Client: A glutamate on a strand, with aspartates close by, marks this site on deoxyribose-phosphate aldolase from the Microgenomates group.

The target sequence is: MNSINPKVLDFANHSADATEKDIQKLCEAVLQYGFNSAFVNPIHVKLAKSYVQDKAKVGTVISFPLGQDIRDVKIHSIREAIQDGADELDVVPR

The starting nanobody is: EVQLLESGGGLVQPGGSLRLSCAASGRTSSINTEGWFRQAPGKGREFVATIIVIAGMTYYGDSVKGRFTISRDNSKNTAYLQMNSLRAEDTAVYYCAAALKIIIYFDRGNPNFYWGQGTQVTVSS

Computed backbone of the complex, before any changes:
């Protein structure tokens, strides 16, 4: 009998036009199904964290999608996202 | 592939100090996070410390904050855990871990983690 442990899955919406309502729905699904994390754009990290709190992780992307931010901007973005509550960050390479 | 090799474990008296090393080899340019976990006898793995490679930012578990320091020599692809003011409850196997993404607090279930074999630290008089 095969099953998928939802704690190995990240559920994401980091599209360019994601709305706060989209993030709410994403976070509700993460909590309902017990997924590992909600992955969102950096501007939504704080909002996502307010929904999942300590029950799931919040992930984000850095320099998505082009990876073209200069190094100091990447570092600042990383620092700000962590301050906002990000637990995992995917840094897009150049 | 990334391979991790811990060293520096041993027997030390309470109040003593020890420095662990974790040498990374293989596809080391893909590593964005390194960290340490420990597992005491009869307990689950406990997060100890994280360093974010690009930013140099560090994070610590509550039980070791103020006593342990993680650092990294990027030219040698080696992370270090300096352990000061050691206590009997610090006795554990210490595991080095690496991730391809930035992870603030490691957990074992993520398939992008690479783990070392572990090194024993024993704090006893």

How do they meet?

Consultant: That glutamate is Glu88, numbering each chain sequentially rather than by an antibody scheme. Together with target Asp10 and Asp90, it forms salt bridges to Lys101 in the binder's CDR3. Binder Ile102 and Ile104 pair their backbones with target Leu89 and Asp87, while CDR2 rests against a helix. All structures and outcomes here are computed predictions, with no binding measurements behind them.

Client: What does p.Ile102Lys do in the binder's CDR3?

Consultant: It is predicted to impair binding severely. Ile102 sits against target Ile78, Leu89 and Val91, and with lysine the nanobody has no reliable placement. Burying a charge among those hydrocarbon side chains is probably too costly.

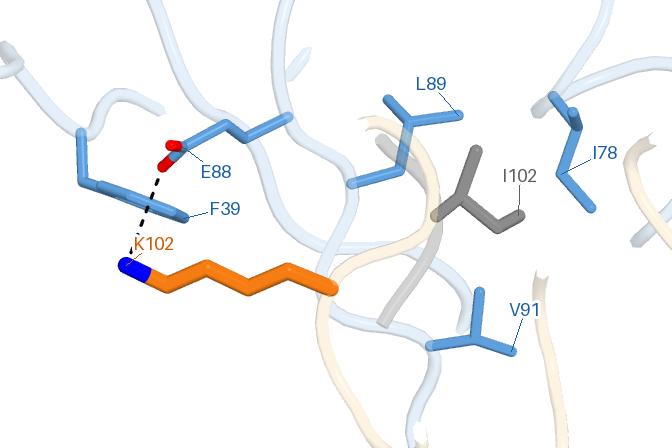
The p.Ile102Lys swap, with the old side chain gray, the new one orange, and target residues including Ile78, Leu89 and Val91 blue. Each close-up shows one of several predicted models, with close polar atoms joined by dashes; the text follows the consensus of the predictions, so the two can differ.

Client: And p.Ile102Glu/p.Asp107Gly?

Consultant: The pair is computed to be highly unfavorable, leaving the binding mode uncertain. Glutamate brings a charge to the same greasy patch, while glycine removes the binder's salt bridge to target Lys57. Either could contribute.

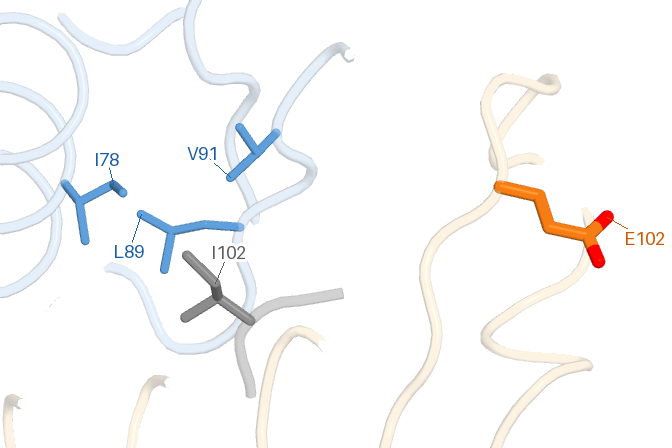
The p.Ile102Glu swap, overlaid on the earlier pose, beside target Ile78, Leu89 and Val91.

Client: What about p.Asn110Arg, further along CDR3?

Consultant: Predicted binding is essentially unchanged. Asparagine only grazes target Glu88, whereas arginine forms salt bridges with it and Asp10. The cost of stripping water from the charges may cancel the gain. The starting nanobody remains the working design.

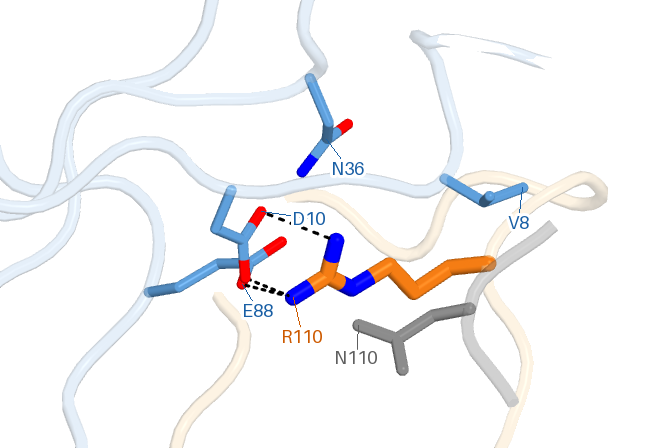
The p.Asn110Arg swap near target Asp10 and Glu88.

Client: How does p.Met57Glu/p.Ile102Asn fare?

Consultant: The modelled interface deteriorates sharply, and no dependable arrangement emerges. In the working design, Met57 of CDR2 lies against target Arg79 and Ile82. Both swaps replace hydrophobic contacts with polar groups, which plausibly explains the loss.

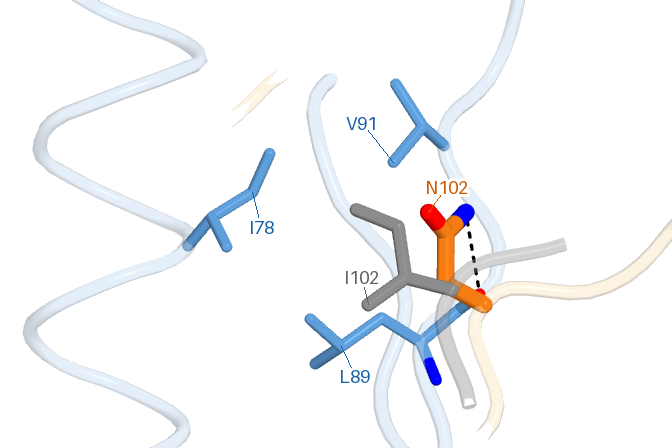
The p.Ile102Asn swap with target Ile78, Leu89 and Val91.

Client: What happens with p.Ile54Leu in CDR2?

Consultant: The modelled interface improves, and this mutant becomes the working design. Isoleucine contacts target Ile75 and makes a backbone hydrogen bond to Arg71; leucine spreads across Arg71, Ile75 and Ile78. Moving the side chain's branch outward seems to fit the helix better.

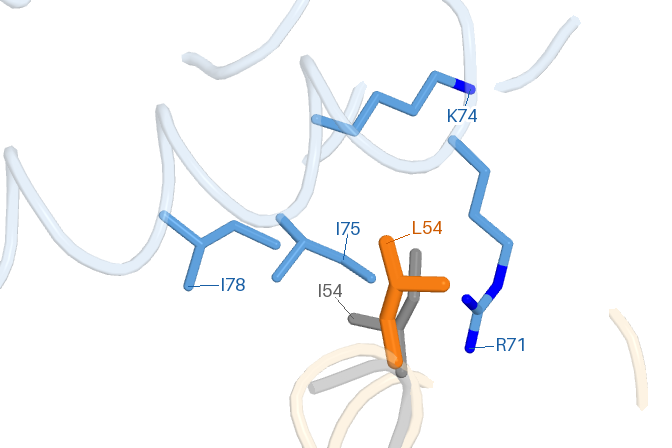
The p.Ile54Leu swap beside target Arg71, Ile75 and Ile78.

Client: From there, p.Leu54Asp/p.Ile102Leu?

Consultant: This is predicted to impair binding greatly, with no trustworthy complex. Aspartate likely suits target Ile75 and Ile78 poorly, and leucine may fit the strand differently from binder Ile102, but their effects cannot be separated.

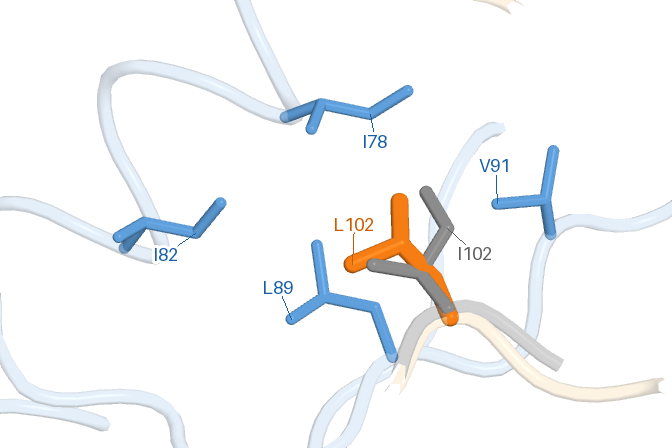
The p.Ile102Leu swap among target Ile78, Ile82, Leu89 and Val91.

Client: What of p.Ile52Phe in CDR2?

Consultant: It is computed to be unfavorable. Phenylalanine presses against target Ile82, which isoleucine hardly reaches, but binder Lys101 loses its salt bridge to target Asp90. The bulky ring may shift the nanobody enough to disturb CDR3.

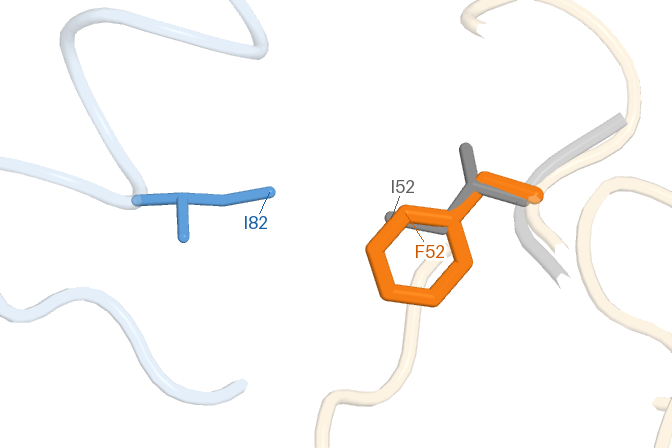
The p.Ile52Phe swap next to target Ile82.

Client: And p.Leu54Ile/p.Lys101Arg?

Consultant: The combination is computed to be neutral, so the working design stays. Binder position 54 returns to its original contacts. Arginine keeps all three salt bridges and adds packing against target Phe39, Glu88 and Leu89, perhaps offsetting the loss of leucine.

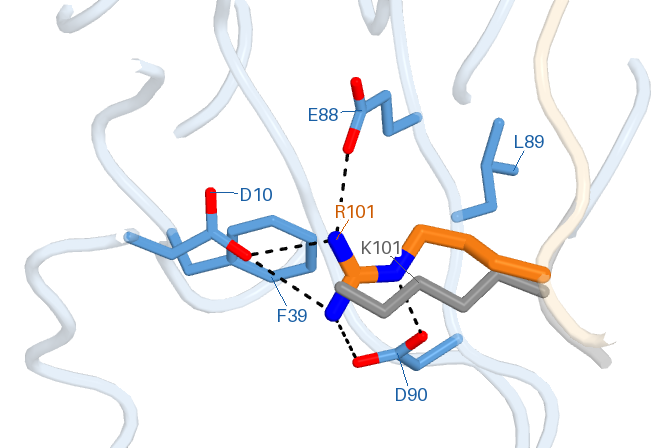
The p.Lys101Arg swap with target Asp10, Phe39, Glu88 and Asp90.

Client: How about p.Tyr59Glu/p.Ile102Leu?

Consultant: The modelled interface deteriorates badly, with no convincing placement. Tyr59 in the binder's CDR2 only brushes target Ile82. A second poor result with Leu102 suggests that shape matters there as well as hydrophobicity, though that swap never appears alone.

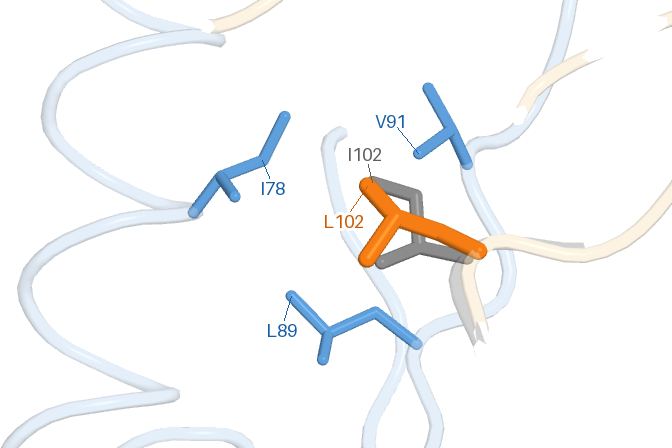
The p.Ile102Leu swap near target Ile78, Leu89 and Val91.

Client: What comes of p.Leu54Gln/p.Lys101Trp?

Consultant: These swaps are computed to be strongly unfavorable, and the docking becomes uncertain. Tryptophan cannot supply the positive charge facing the target's three acids, and glutamine is more polar than leucine against the helix. Both plausibly hurt.

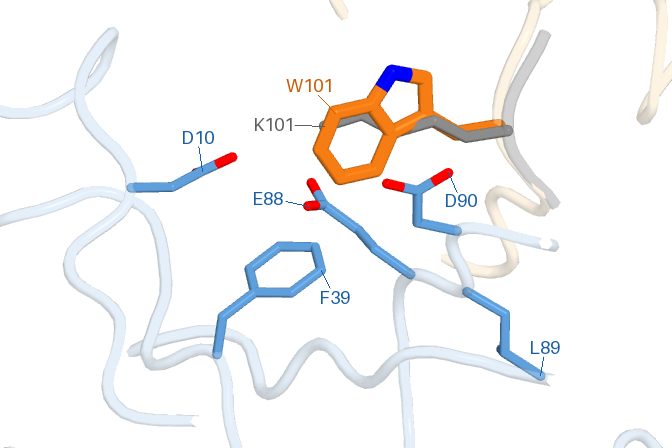
The p.Lys101Trp swap beside target Asp10, Phe39, Glu88 and Asp90.

Client: And p.Lys101Arg/p.Ile104Val?

Consultant: This mutant is predicted to improve binding, and both swaps join Leu54 in the working design. Arginine's broad, flat charged group again engages the three acids, and the side chain reaches target Phe39. Valine preserves isoleucine's packing on target Ile82 and Asp87 and the backbone bond. The new contacts point toward arginine, but valine may contribute.

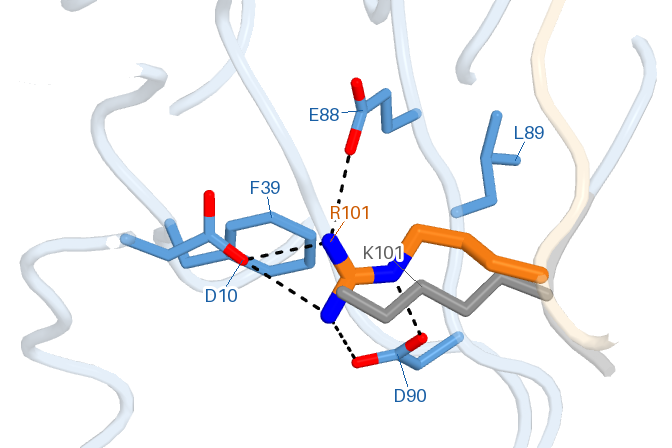
The p.Lys101Arg swap among target Asp10, Phe39, Glu88, Leu89 and Asp90.

Client: What does p.Ala55Gln/p.Ile103Lys do?

Consultant: It is predicted to impair binding heavily. In the working design, Ala55 of CDR2 makes a backbone hydrogen bond to target Arg79, and Ile103 of CDR3 leans on target Glu88. The mutant has no settled pose, so its contacts offer no explanation.

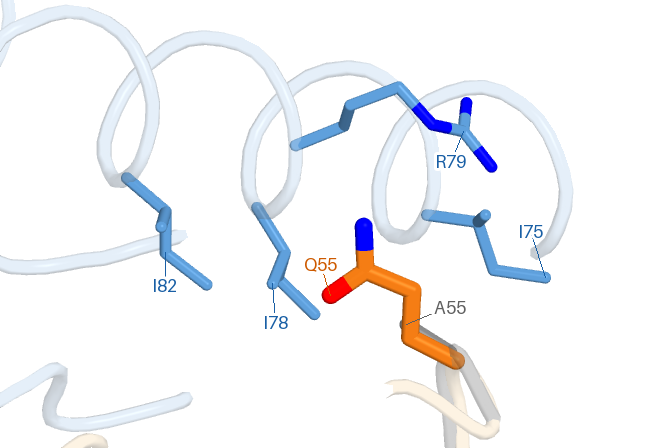
The p.Ala55Gln swap near target Ile75, Ile78, Arg79 and Ile82.

Client: How does p.Arg101Asn/p.Asp107Glu compare?

Consultant: The modelled interface deteriorates. Asparagine hydrogen-bonds to target Asp90 but gives up three salt bridges, the likely cause, while Glu107 keeps the bridge to target Lys57. Binder Asn110 also loses a hydrogen bond to target Glu88. New contacts from binder Asn32 and Leu54 to target Val91 and Lys74, respectively, do not compensate.

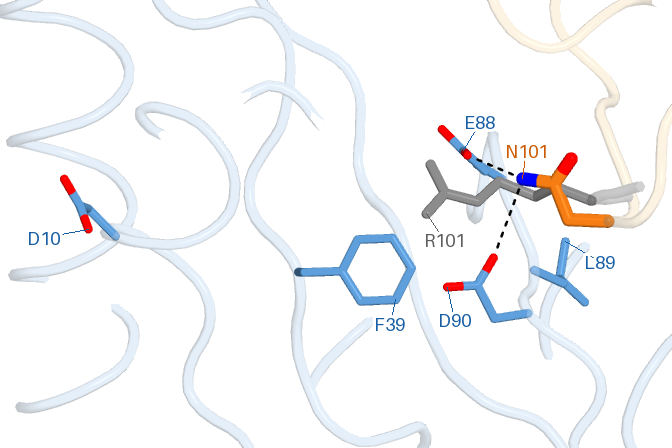
The p.Arg101Asn swap with target Asp10, Glu88 and Asp90.

Client: What about p.Ile102Asn/p.Pro111Asn, both in CDR3?

Consultant: Together they are computed to be very unfavorable, yielding no credible complex. Binder Pro111 ordinarily rests on target Val8, so two nonpolar contacts are probably sacrificed, including the one beside target Leu89.

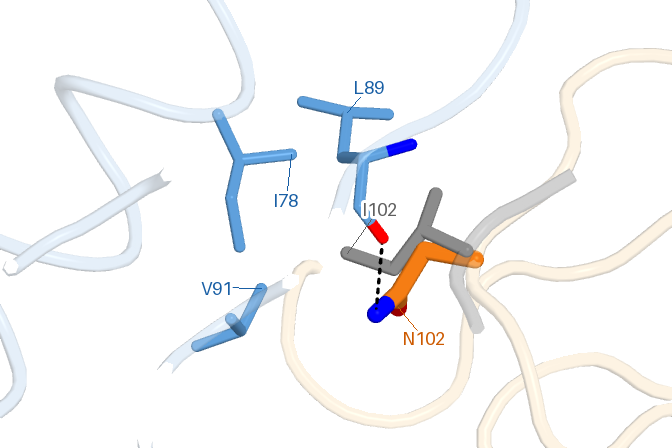
The p.Ile102Asn swap beside target Ile78, Leu89 and Val91.

Client: And p.Val104Glu/p.Pro111Leu?

Consultant: Here the modelled interface deteriorates steeply. Glutamate still touches target Ile82, but loses the backbone bond to Asp87 and puts a negative charge beside that acid, suggesting repulsion. Leucine also retains little of proline's contact with target Val8.

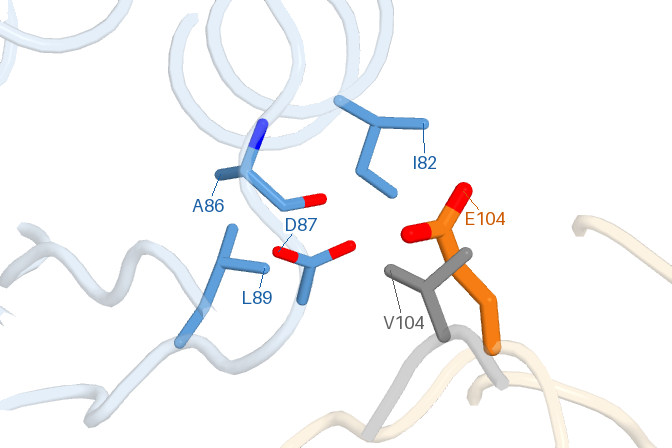
The p.Val104Glu swap near target Ile82 and Asp87.

Client: What does p.Asp107Glu do alone?

Consultant: Predicted binding stays about level, and the swap is not kept. The salt bridge to target Lys57 disappears, as does binder Asn110's hydrogen bond to target Glu88, so neither seems essential. This also implicates Asn101 in the earlier mutant carrying Glu107.

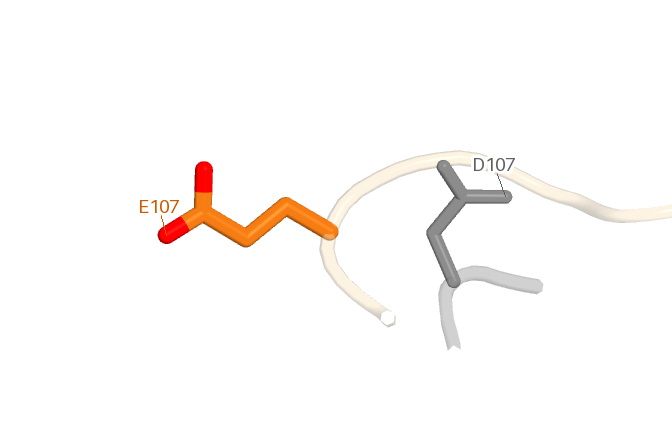
The p.Asp107Glu swap, with the old binder overlaid on the new pose and no target residue close enough to draw.

Client: How does p.Leu54Arg/p.Pro111Arg turn out?

Consultant: It is predicted to impair binding. Arg54 trades leucine's helix packing for a position near target Lys74, where like charges probably repel. Arg111 maintains contact with target Val8, while binder Asn110 loses its bond to target Glu88.

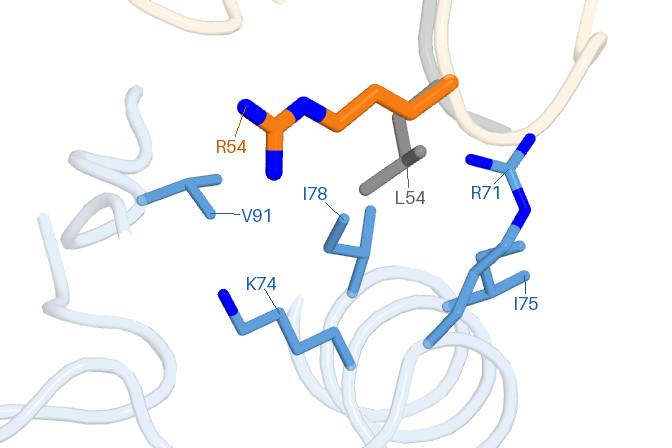
The p.Leu54Arg swap beside target Arg71, Lys74, Ile75 and Ile78.

Client: And p.Met57Ile/p.Arg108Pro?

Consultant: This pair is computed to be favorable and enters the working design. Ile57 keeps contact with target Arg79 but loses Ile82, and neither residue at CDR3 position 108 touches the target consistently. However, binder Tyr105 now lies against target Lys57 and Asp87 and hydrogen-bonds to Glu88. Proline may stiffen the loop in a helpful shape, though neither swap is isolated.

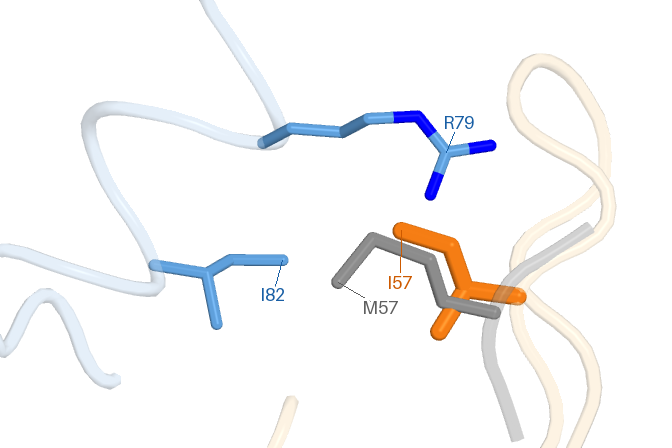
The p.Met57Ile swap with target Arg79 and Ile82.

Client: Which design is best overall?

Consultant: The one carrying p.Ile54Leu/p.Met57Ile/p.Lys101Arg/p.Ile104Val/p.Arg108Pro. It is predicted to improve binding greatly over the start, with a confidently modelled interface.

Its sequence is: EVQLLESGGGLVQPGGSLRLSCAASGRTSSINTEGWFRQAPGKGREFVATIIVLAGITYYGDSVKGRFTISRDNSKNTAYLQMNSLRAEDTAVYYCAAALRIIVYFDPGNPNFYWGQGTQVTVSS

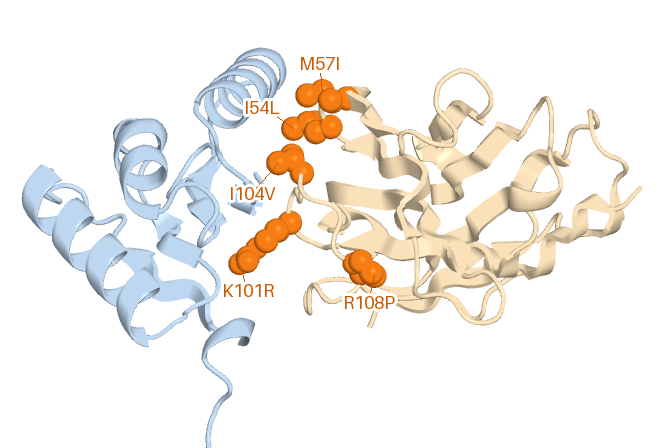
The final complex, with the target pale blue, the binder pale orange and side chains that differ from the start as orange spheres.

Client: What does this target want from a binder?

Consultant: The predictions favor a CDR3 whose backbone pairs with target Asp87 and Leu89. Binder position 101 calls for a positive charge, probably best as arginine, facing target Asp10, Glu88 and Asp90. Isoleucine suits binder position 102, over target Ile78, Leu89 and Val91, and valine or isoleucine suits 104. Binder Leu54 covers the helix, and Tyr105 extends the interface in the design with Ile57 and Pro108.

They disfavor charged or polar side chains at binder positions 54 and 102, a neutral residue at 101, an acid at 104 and phenylalanine at 52, although much of that evidence comes from paired swaps. Salt bridges from binder positions 107 and 110 appear to add little.